# Nanobody design against a STAS/SEC14 domain-containing protein from Anaerolineae

Target sequence (possibly one domain of the protein): MSHTVIYNSELHIVESKLQGDMTLGEVEEIITKIAEIAKEKDCRFIFTDFRKVSRKLSVLQIYELPDRIKNIFTSFGLTVWFYKRANVAAKDFDDYVFHENVMVNRGHNEKVFTNIDQAVKWLIGK

Starting nanobody, numbered sequentially along the chain: EVQLVESGGGLVQPGGSLRLSCAASGSVIGVLATAWYRQAPGKGRELVAGIDSDGSTNYADSVKGRFTISRDNAKNTLYLQMNSLRPEDTAVYYCAFLIQPPGVRRPKLYWGQGTLVTVSS

Predicted starting complex, target first:
């Protein structure tokens, strides 16, 4: 699995892109990089492109993610529900709908899209 | 409501085998995933092995090749075959069922009471 995490200064968002087979360890590494950049840049808007992911985490790994993400943000002194997260998934995104539901049920401000323009518009209102 | 009862734990020497069982009773409609977790003394509870509703399996790296998870859907029973046991496998093992019945908005994770596995000379 490969990934990138950058700060887009034009839009004032933290952008990440994931590719390949997901592992929990790499997902936590990505979330750690996101939290670090979000703190450094004082940025509350996070965009992640999942369209090139080949295999997703298991159902129980996804179910546990909200708490893991919260703990990572807390370790940086950040409060996770102040951060807005847009995810873009491939068109057959049933598992990502479960992902969104699990996050929202735990208080995360996250939404899944299949269209980049809609995701960016939701994220930053443009 | 779902109740989960684990069995099969015990004391075993390194290199030995154990088979854990987890019987589910009550409403088991809408099972999304089933799994075994373990908690060693002084550590957090960790996912050991799981089966998703599509039948795909997953394992922690520390147990791959030694442990096999399986499920008998007709009996709502989850199994963990543990071979080549090591002292570091010593833990309380918990089964878990993630259940979301049709029309229910929030999935719920049900836990058993745990069964102790001790691997020691």
């Amino acid at each position: 699995m490969s990934h990138t995490v950058i700060y887009n200064s034009e839009l004032h968002i933290v952008e990440s892109k994931l590719q390949g087979d997901m592992t929990l360890g790499e997902v936590e590494e990505i979330i750690t990089k996101i939290a670090e950049i979000a703190k450094e840049k004082d940025c509350r808007f996070i965009f992640t492109d999942f369209r090139k992911v080949s295999r997703k985490l298991s159902v129980l790994q996804i179910y546990e993610l909200p708490d893991r993400i919260k703990n990572i943000f807390t370790s940086f002194g950040l409060t996770v529900w102040f951060y807005k997260r847009a995810n873009v998934a491939a068109k057959d995104f049933d598992d990502y709908v479960f992902h969104e539901n699990v996050m929202v049920n735990r208080g995360h401000n996250e939404k899944v899209f299949t269209n980049i323009d809609q995701a960016v518009k939701w994220l930053i209102g443009k | 409501e779902v109740q989960l009862v684990e069995s099969g734990g015990g004391l075993v020497q390194p290199g030995g085998s154990l088979r854990l069982s987890c019987a589910a009773s009550g409403s088991v409609i809408g099972v999304l995933a089933t799994a075994w977790y373990r908690q060693a003394p002084g550590k957090g509870r960790e996912l050991v092995a799981g089966i998703d509703s599509d039948g795909s399996t997953n394992y922690a790296d520390s147990v791959k090749g030694r442990f096999t998870i399986s499920r008998d859907n007709a009996k709502n029973t989850l199994y963990l075959q543990m071979n080549s046991l090591r002292p570091e496998d010593t833990a309380v093992y918990y089964c878990a069922f993630l259940i979301q019945p049709p029309g229910v908005r929030r999935p719920k994770l049900y836990w058993g009471q745990g069964t102790l596995v001790t691997v020691s000379s």

All structures and effects below come from computational prediction and may not match real binding.

## Design 1: p.Asp52Phe

In the starting nanobody, our first baseline, CDR2 residue Asp52 rests against target Ser58 and Val59 and hydrogen-bonds to the Val59 backbone. The swap to phenylalanine is predicted to be very harmful, and no reliable pose emerges. The ring cannot replace the hydrogen bond, which may anchor the loop.

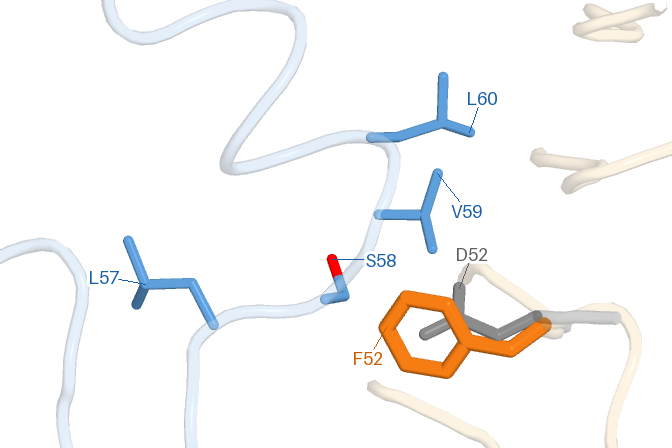
p.Asp52Phe overlaid on the baseline pose near target Ser58, Val59 and Leu60, with the old side chain gray, the new one orange and target residues blue. Throughout, dashed lines are the polar contacts of just the one model drawn; the discussion ignores those that don't recur across predictions.

## Design 2: p.Leu32Ile and p.Asp52Ser

Leu32 in CDR1 lies against target Phe98, while Asp52 holds the target's Val59 backbone. The pair ranks worse. The nanobody docks differently, with Ile32 on target Phe45 and Ser52 touching target Trp81 and hydrogen-bonding to target Asn109. Losing the carboxylate may release the original pose, though the swaps are not separated here.

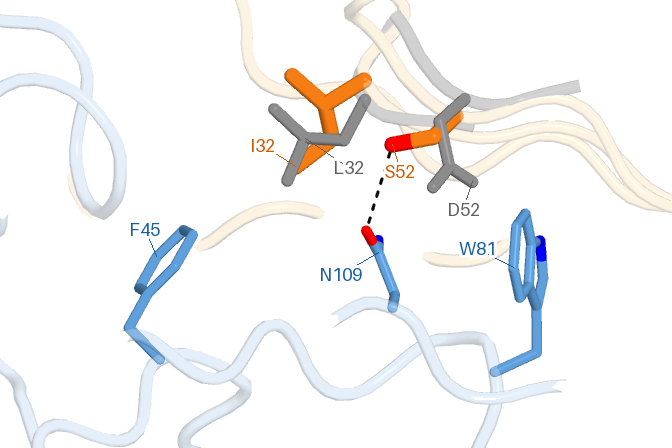
p.Asp52Ser and p.Leu32Ile near target Phe45, Trp81 and Asn109, with the baseline overlaid on this design's pose.

## Design 3: p.Asp52Tyr

Tyrosine offers a ring and a hydroxyl in place of the aspartate bonded to target Val59. This is predicted to weaken binding greatly, and the complex has no dependable pose. A neutral hydroxyl at the end of a ring is probably a poor substitute for the carboxylate.

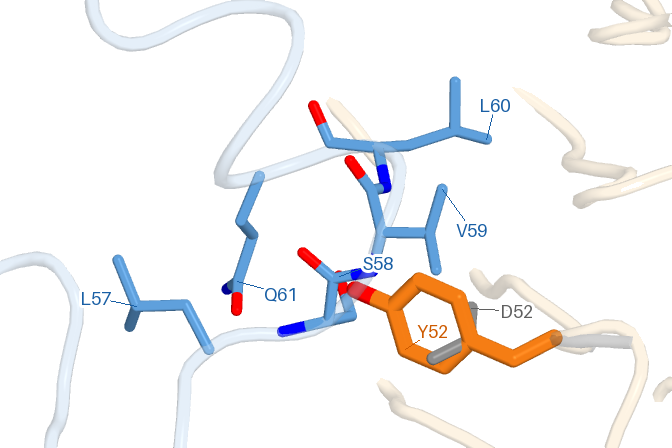
p.Asp52Tyr overlaid on the baseline pose beside target residues Leu57 to Gln61.

## Design 4: p.Gln100Ile

Gln100 in CDR3 has no lasting contact with the target. With isoleucine there, the design ranks worse. Ile100 makes no consistent contact either, so the contacts do not explain the drop.

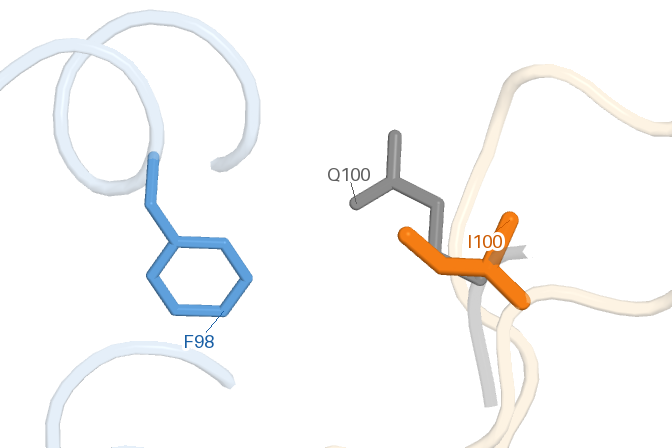
p.Gln100Ile shown with target Phe98.

## Design 5: p.Asp52Ala

Alanine trims Asp52 to a methyl group, removing the atoms that bond to target Val59. The design ranks far worse. The nanobody moves to another pose, with Ala52 against target Trp81. Since a small residue fares as poorly as the rings, the missing carboxylate is a likelier cause than crowding alone.

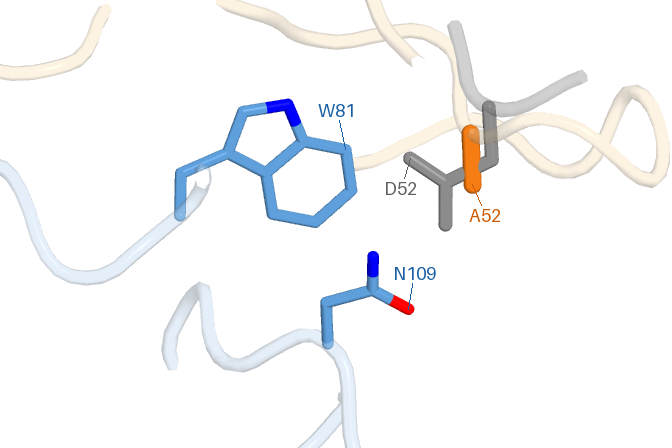
p.Asp52Ala near target Trp81 and Asn109, with the baseline overlaid on this design's pose.

## Design 6: p.Thr34Ser and p.Pro101Leu

Thr34 in CDR1 only grazes target Leu60, and Pro101 in CDR3 has no stable target contact. Together the swaps are predicted to be harmful. Ser34 still grazes Leu60 and Leu101 gains nothing, so the contacts give no reason, although losing a proline could loosen CDR3.

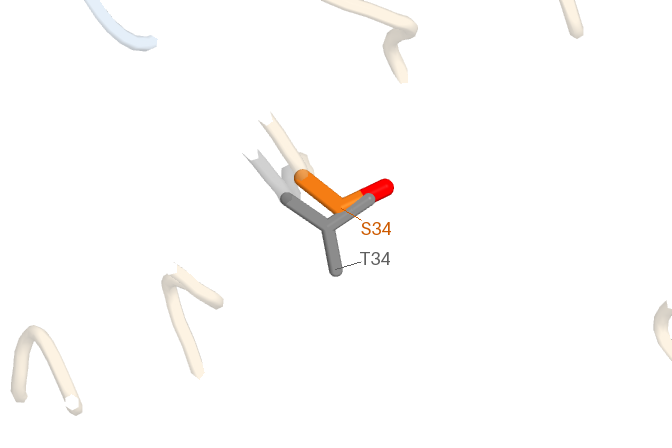
p.Thr34Ser, with no target residue close enough to draw.

## Design 7: p.Asp52Leu, p.Asn58Tyr, p.Leu98Trp and p.Pro107Tyr

In CDR2, Asp52 bonds to target Val59 and Asn58 brushes target Ser58. In CDR3, Leu98 sits against target Leu60 and Tyr63, and Pro107 also meets that tyrosine. The combination ranks far worse, with no trustworthy pose. Losing Asp52 could be enough to explain this, so little can be said about the three new rings.

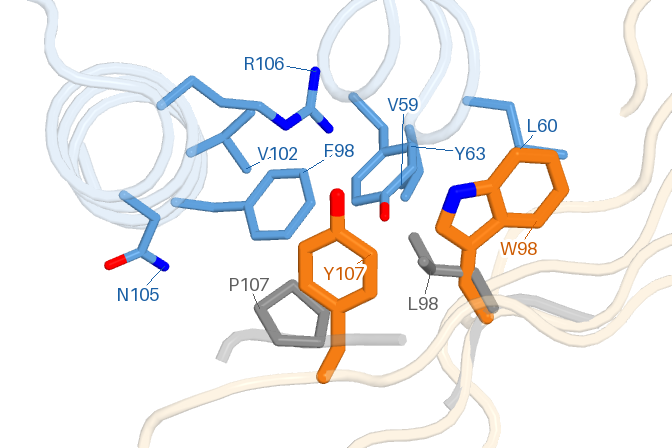
p.Pro107Tyr and p.Leu98Trp overlaid on the baseline pose near target Leu60, Tyr63 and Phe98.

## Design 8: p.Ala33Leu and p.Pro107Ala

Ala33 in CDR1 fits against target Val59 and Leu60, and Pro107 against target Tyr63. The design ranks about level with the baseline and is not kept. Its pose is different, however: Leu33 lies on target Trp81 and Phe82, and Ala107 skims target Asp42 and Arg44. The similar rank therefore does not show that the original site accepts leucine, which may be too large there.

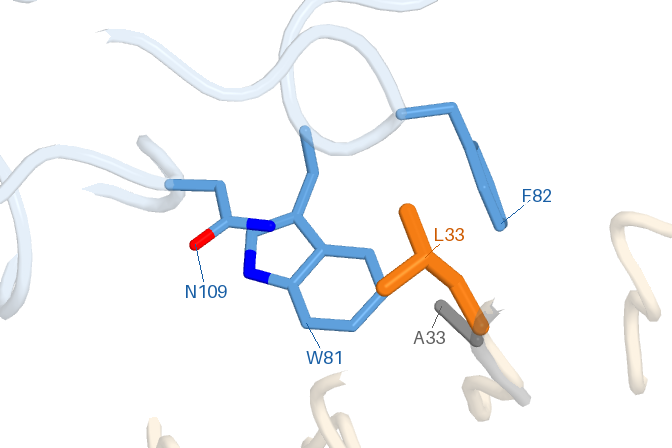
p.Ala33Leu near target Trp81, Phe82 and Asn109, with the baseline overlaid on this design's pose.

## Design 9: p.Val28Ile

Val28 in CDR1 makes no regular contact with the target. Adding one carbon is predicted to be harmless but brings no gain, and the baseline stays. Ile28 also remains off the interface, which probably explains the indifference.

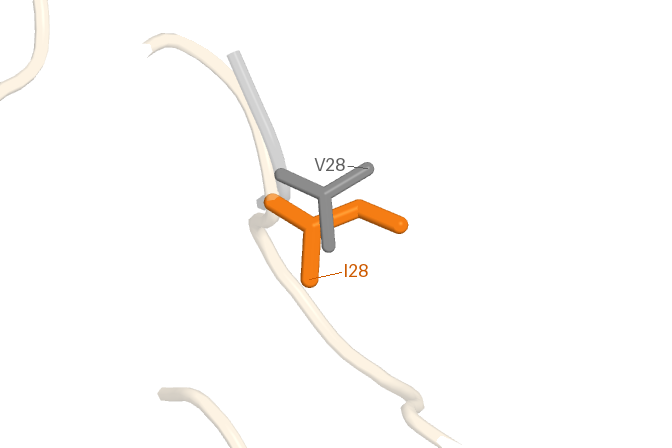
p.Val28Ile, with no target residue within drawing range.

## Design 10: p.Asn58His

The nanobody's Asn58 lightly touches target Ser58. Histidine leaves the rank essentially unchanged and is not adopted. Its ring rests more fully on the serine, but this contact seems to add little.

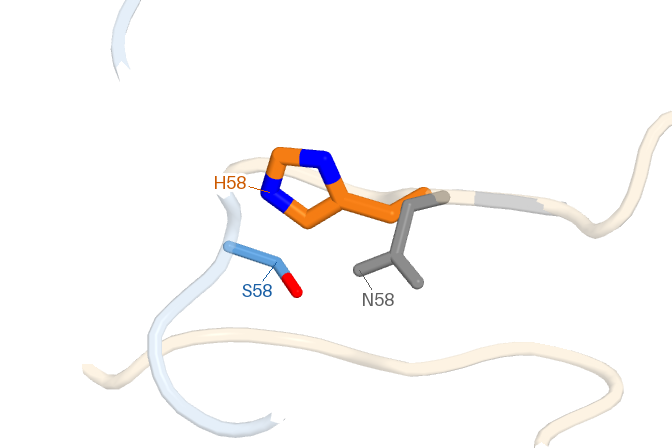
p.Asn58His beside target Ser58.

## Design 11: p.Leu109Glu

Leu109 in CDR3 leans on the ring of target Tyr63. Glutamate here is predicted to weaken binding sharply, leaving no reliable pose. The leucine probably provides nonpolar cover for the ring, a role poorly suited to a charged group that favors water.

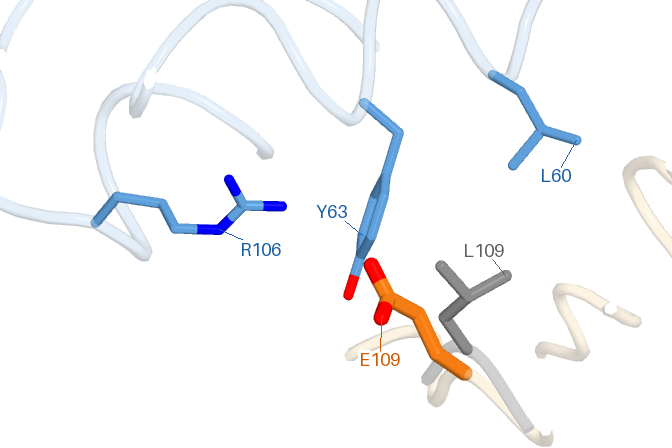
p.Leu109Glu overlaid on the baseline pose near target Leu60, Tyr63 and Arg106.

## Design 12: p.Asp52Ser and p.Leu98Lys

Asp52 supplies the bond to target Val59, and Leu98 spans target Leu60 and Tyr63. These swaps are predicted to be very harmful, and no clear pose is found. Either could be responsible, since one removes the carboxylate and the other brings a charge to a hydrophobic patch.

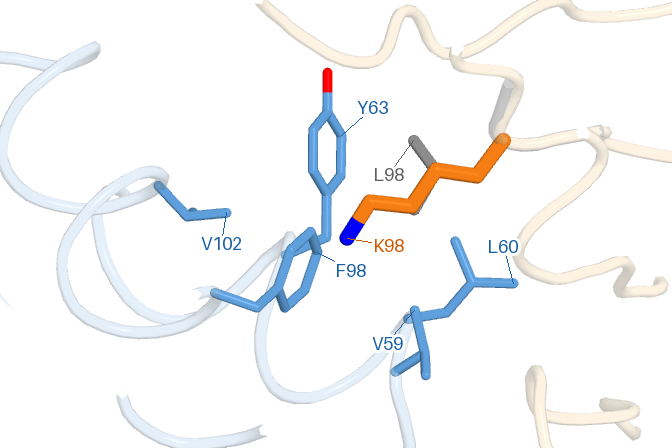
p.Leu98Lys overlaid on the baseline pose near target Val59, Leu60 and Tyr63.

## Design 13: p.Pro107Gln

Pro107 touches only Tyr63 on the target. Glutamine is predicted to strengthen binding, and this design becomes the baseline. Gln107 keeps the Tyr63 contact, reaches target Phe98 and hydrogen-bonds to target Asn101. The backbone of nanobody Arg105 also gains a hydrogen bond to target Asn105. The longer side chain seems to suit a surface where aromatic rings border polar amides.

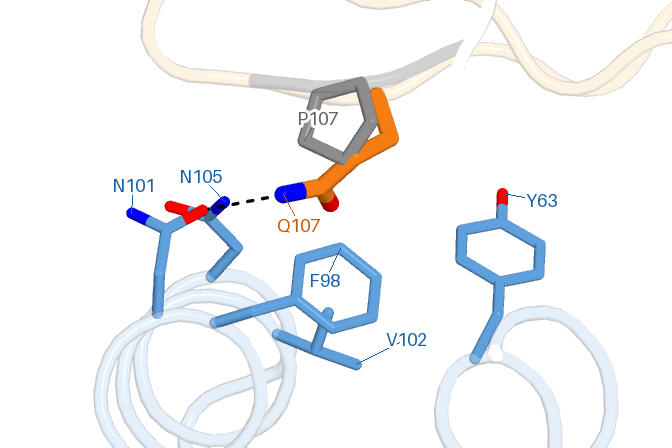
p.Pro107Gln among target Tyr63, Phe98, Asn101 and Asn105.

## Design 14: p.Lys108Tyr

Lys108 in CDR3 makes only glancing contact with target Tyr63. The swap is predicted to be roughly neutral and is not carried forward. Tyr108 finds no steady partner, and two hydrogen bonds disappear: nanobody Arg106 to the target Asn105 backbone, and Gln107 to target Asn101. Those bonds may individually matter little.

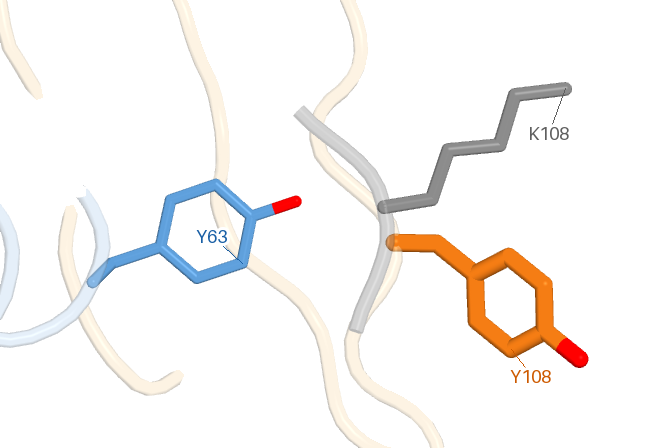
p.Lys108Tyr shown with target Tyr63.

## Design 15: p.Gly50Glu and p.Arg106Tyr

Gly50 in CDR2 has no consistent target contact, while Arg106 in CDR3 rests on target Asn105 and bonds to its backbone. The pair ranks better and becomes the baseline.

Glu50 hydrogen-bonds to target Ser58 and the backbone of Val59 and Leu60, and also lies against Leu60. Tyr106 stays on target Asn105 without the bond. Target Val59 and Leu60 begin a helix, where exposed backbone NH groups typically welcome a carboxylate. That makes Glu50 a plausible source of the gain, though neither swap is tested alone.

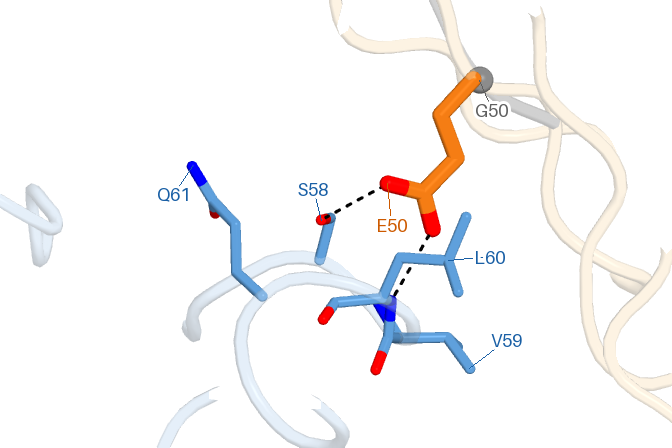
p.Gly50Glu beside target Ser58, Val59, Leu60 and Gln61.

## Design 16: p.Ala33Lys, p.Glu50Ile, p.Tyr106Trp and p.Leu109Asp

Ala33 touches target Val59 and Leu60, and Glu50 bonds to their backbone. Tyr106 rests on target Asn105, and Leu109 on target Tyr63. This set ranks far worse and yields no dependable pose. It removes Glu50's hydrogen bonds and puts charges at two nonpolar contacts. Asp109 echoes design 11, but no single swap can be blamed.

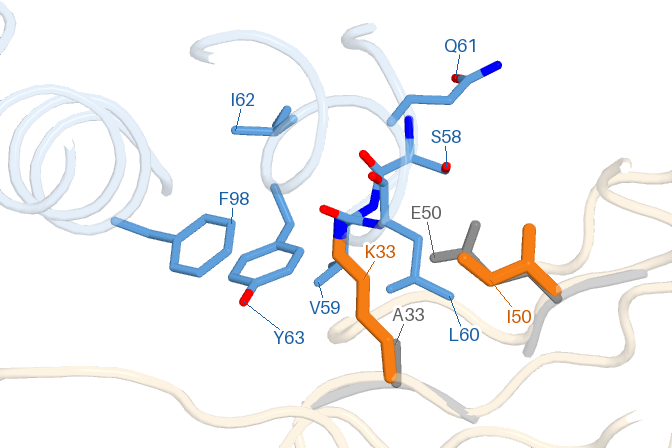
p.Glu50Ile and p.Ala33Lys overlaid on the baseline pose near target Ser58, Val59, Leu60 and Tyr63.

## Design 17: p.Leu32Ile, p.Ala35Gly, p.Asp52Glu and p.Val104Thr

Leu32 contacts target Phe98, Ala35 in CDR1 grazes target Leu60, and Asp52 bonds to the target Val59 backbone. Val104 in CDR3 has no stable contact. The four swaps together are predicted to be helpful and form the new baseline.

Ile32 touches both Val59 and Phe98 of the target, and Glu52 preserves the backbone bond. Gly35 still grazes target Leu60, and Thr104 stays off the interface. Framework Leu47 regains its contact with Leu60, and Arg105 replaces Gln107 in bonding to target Asn101. Credit cannot be divided, but unlike the earlier replacements at position 52, glutamate retains the carboxylate, which probably explains why it is tolerated.

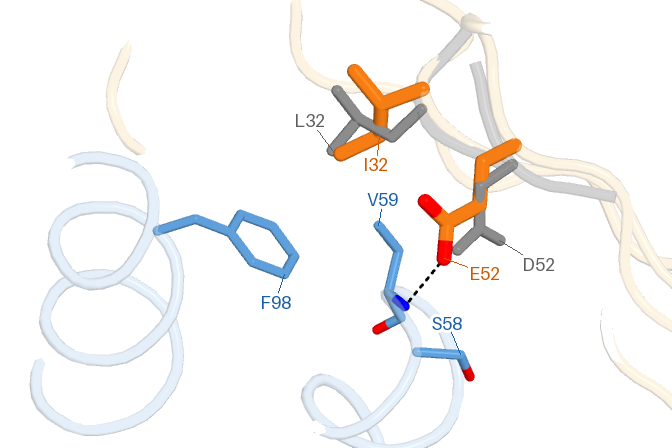
p.Asp52Glu and p.Leu32Ile near target Ser58, Val59 and Phe98.

## Design 18: p.Ala33Leu, p.Thr34Asp, p.Leu98Lys and p.Tyr106Ile

Ala33, Thr34 and Leu98 all meet target Leu60, the threonine only faintly. Ala33 also touches target Val59, Leu98 touches target Tyr63, and Tyr106 lies on target Asn105. The swaps are predicted to weaken binding greatly, and no credible pose remains. Added bulk and charge around Leu60 are likely causes, though their effects cannot be separated.

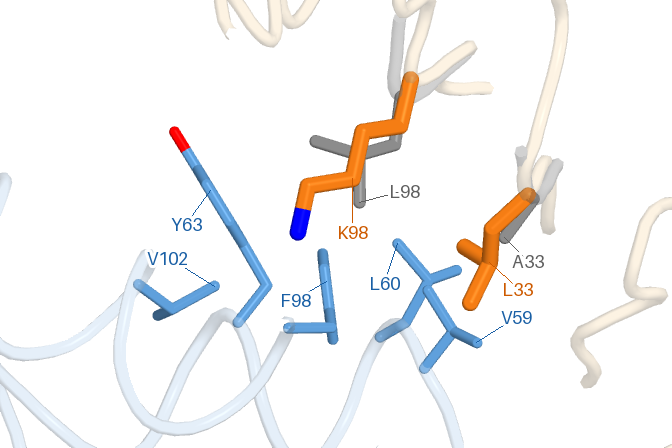
p.Leu98Lys and p.Ala33Leu overlaid on the baseline pose near target Val59, Leu60, Tyr63 and Phe98.

## What the predictions favor

Design 17 is the best overall, ranking far better than the start, with a confidently predicted interface. It carries p.Leu32Ile, p.Ala35Gly, p.Gly50Glu, p.Asp52Glu, p.Val104Thr, p.Arg106Tyr and p.Pro107Gln.

Final sequence: EVQLVESGGGLVQPGGSLRLSCAASGSVIGVIATGWYRQAPGKGRELVAEIESDGSTNYADSVKGRFTISRDNAKNTLYLQMNSLRPEDTAVYYCAFLIQPPGTRYQKLYWGQGTLVTVSS

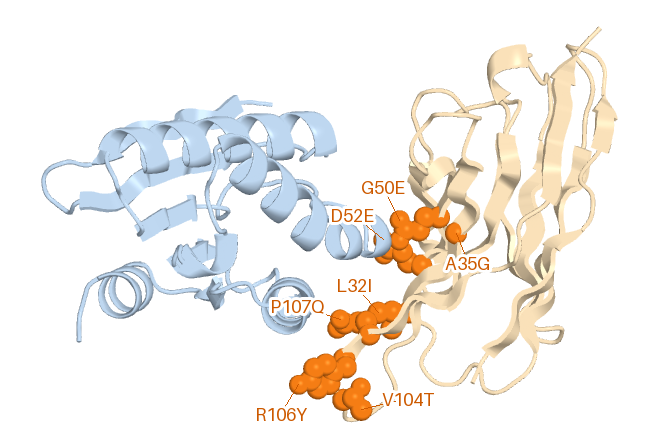
The whole final complex, with the target pale blue, the nanobody pale orange and side chains that differ from the start as orange spheres.

The predictions favor acidic side chains at nanobody positions 50 and 52, facing the helix start at target Ser58, Val59 and Leu60. Beside them, the target's Val59, Leu60, Tyr63 and Phe98 take nonpolar cover from Ile32, a small Ala33, Leu47, Leu98 and Leu109.

Polar groups suit the edges. Framework Tyr37 bonds to target Glu64, and Arg105 to target Asn101 and, through its backbone, Asn105. Gln107 lies across target Tyr63 and Phe98 and, in the final model, bonds to Asn105, which Tyr106 also touches.

The clearest things to avoid are losing the carboxylate at nanobody position 52 and placing an acid at 109. Lysine at 98 and larger residues at 33 also look unfavorable, although they appear only alongside other swaps.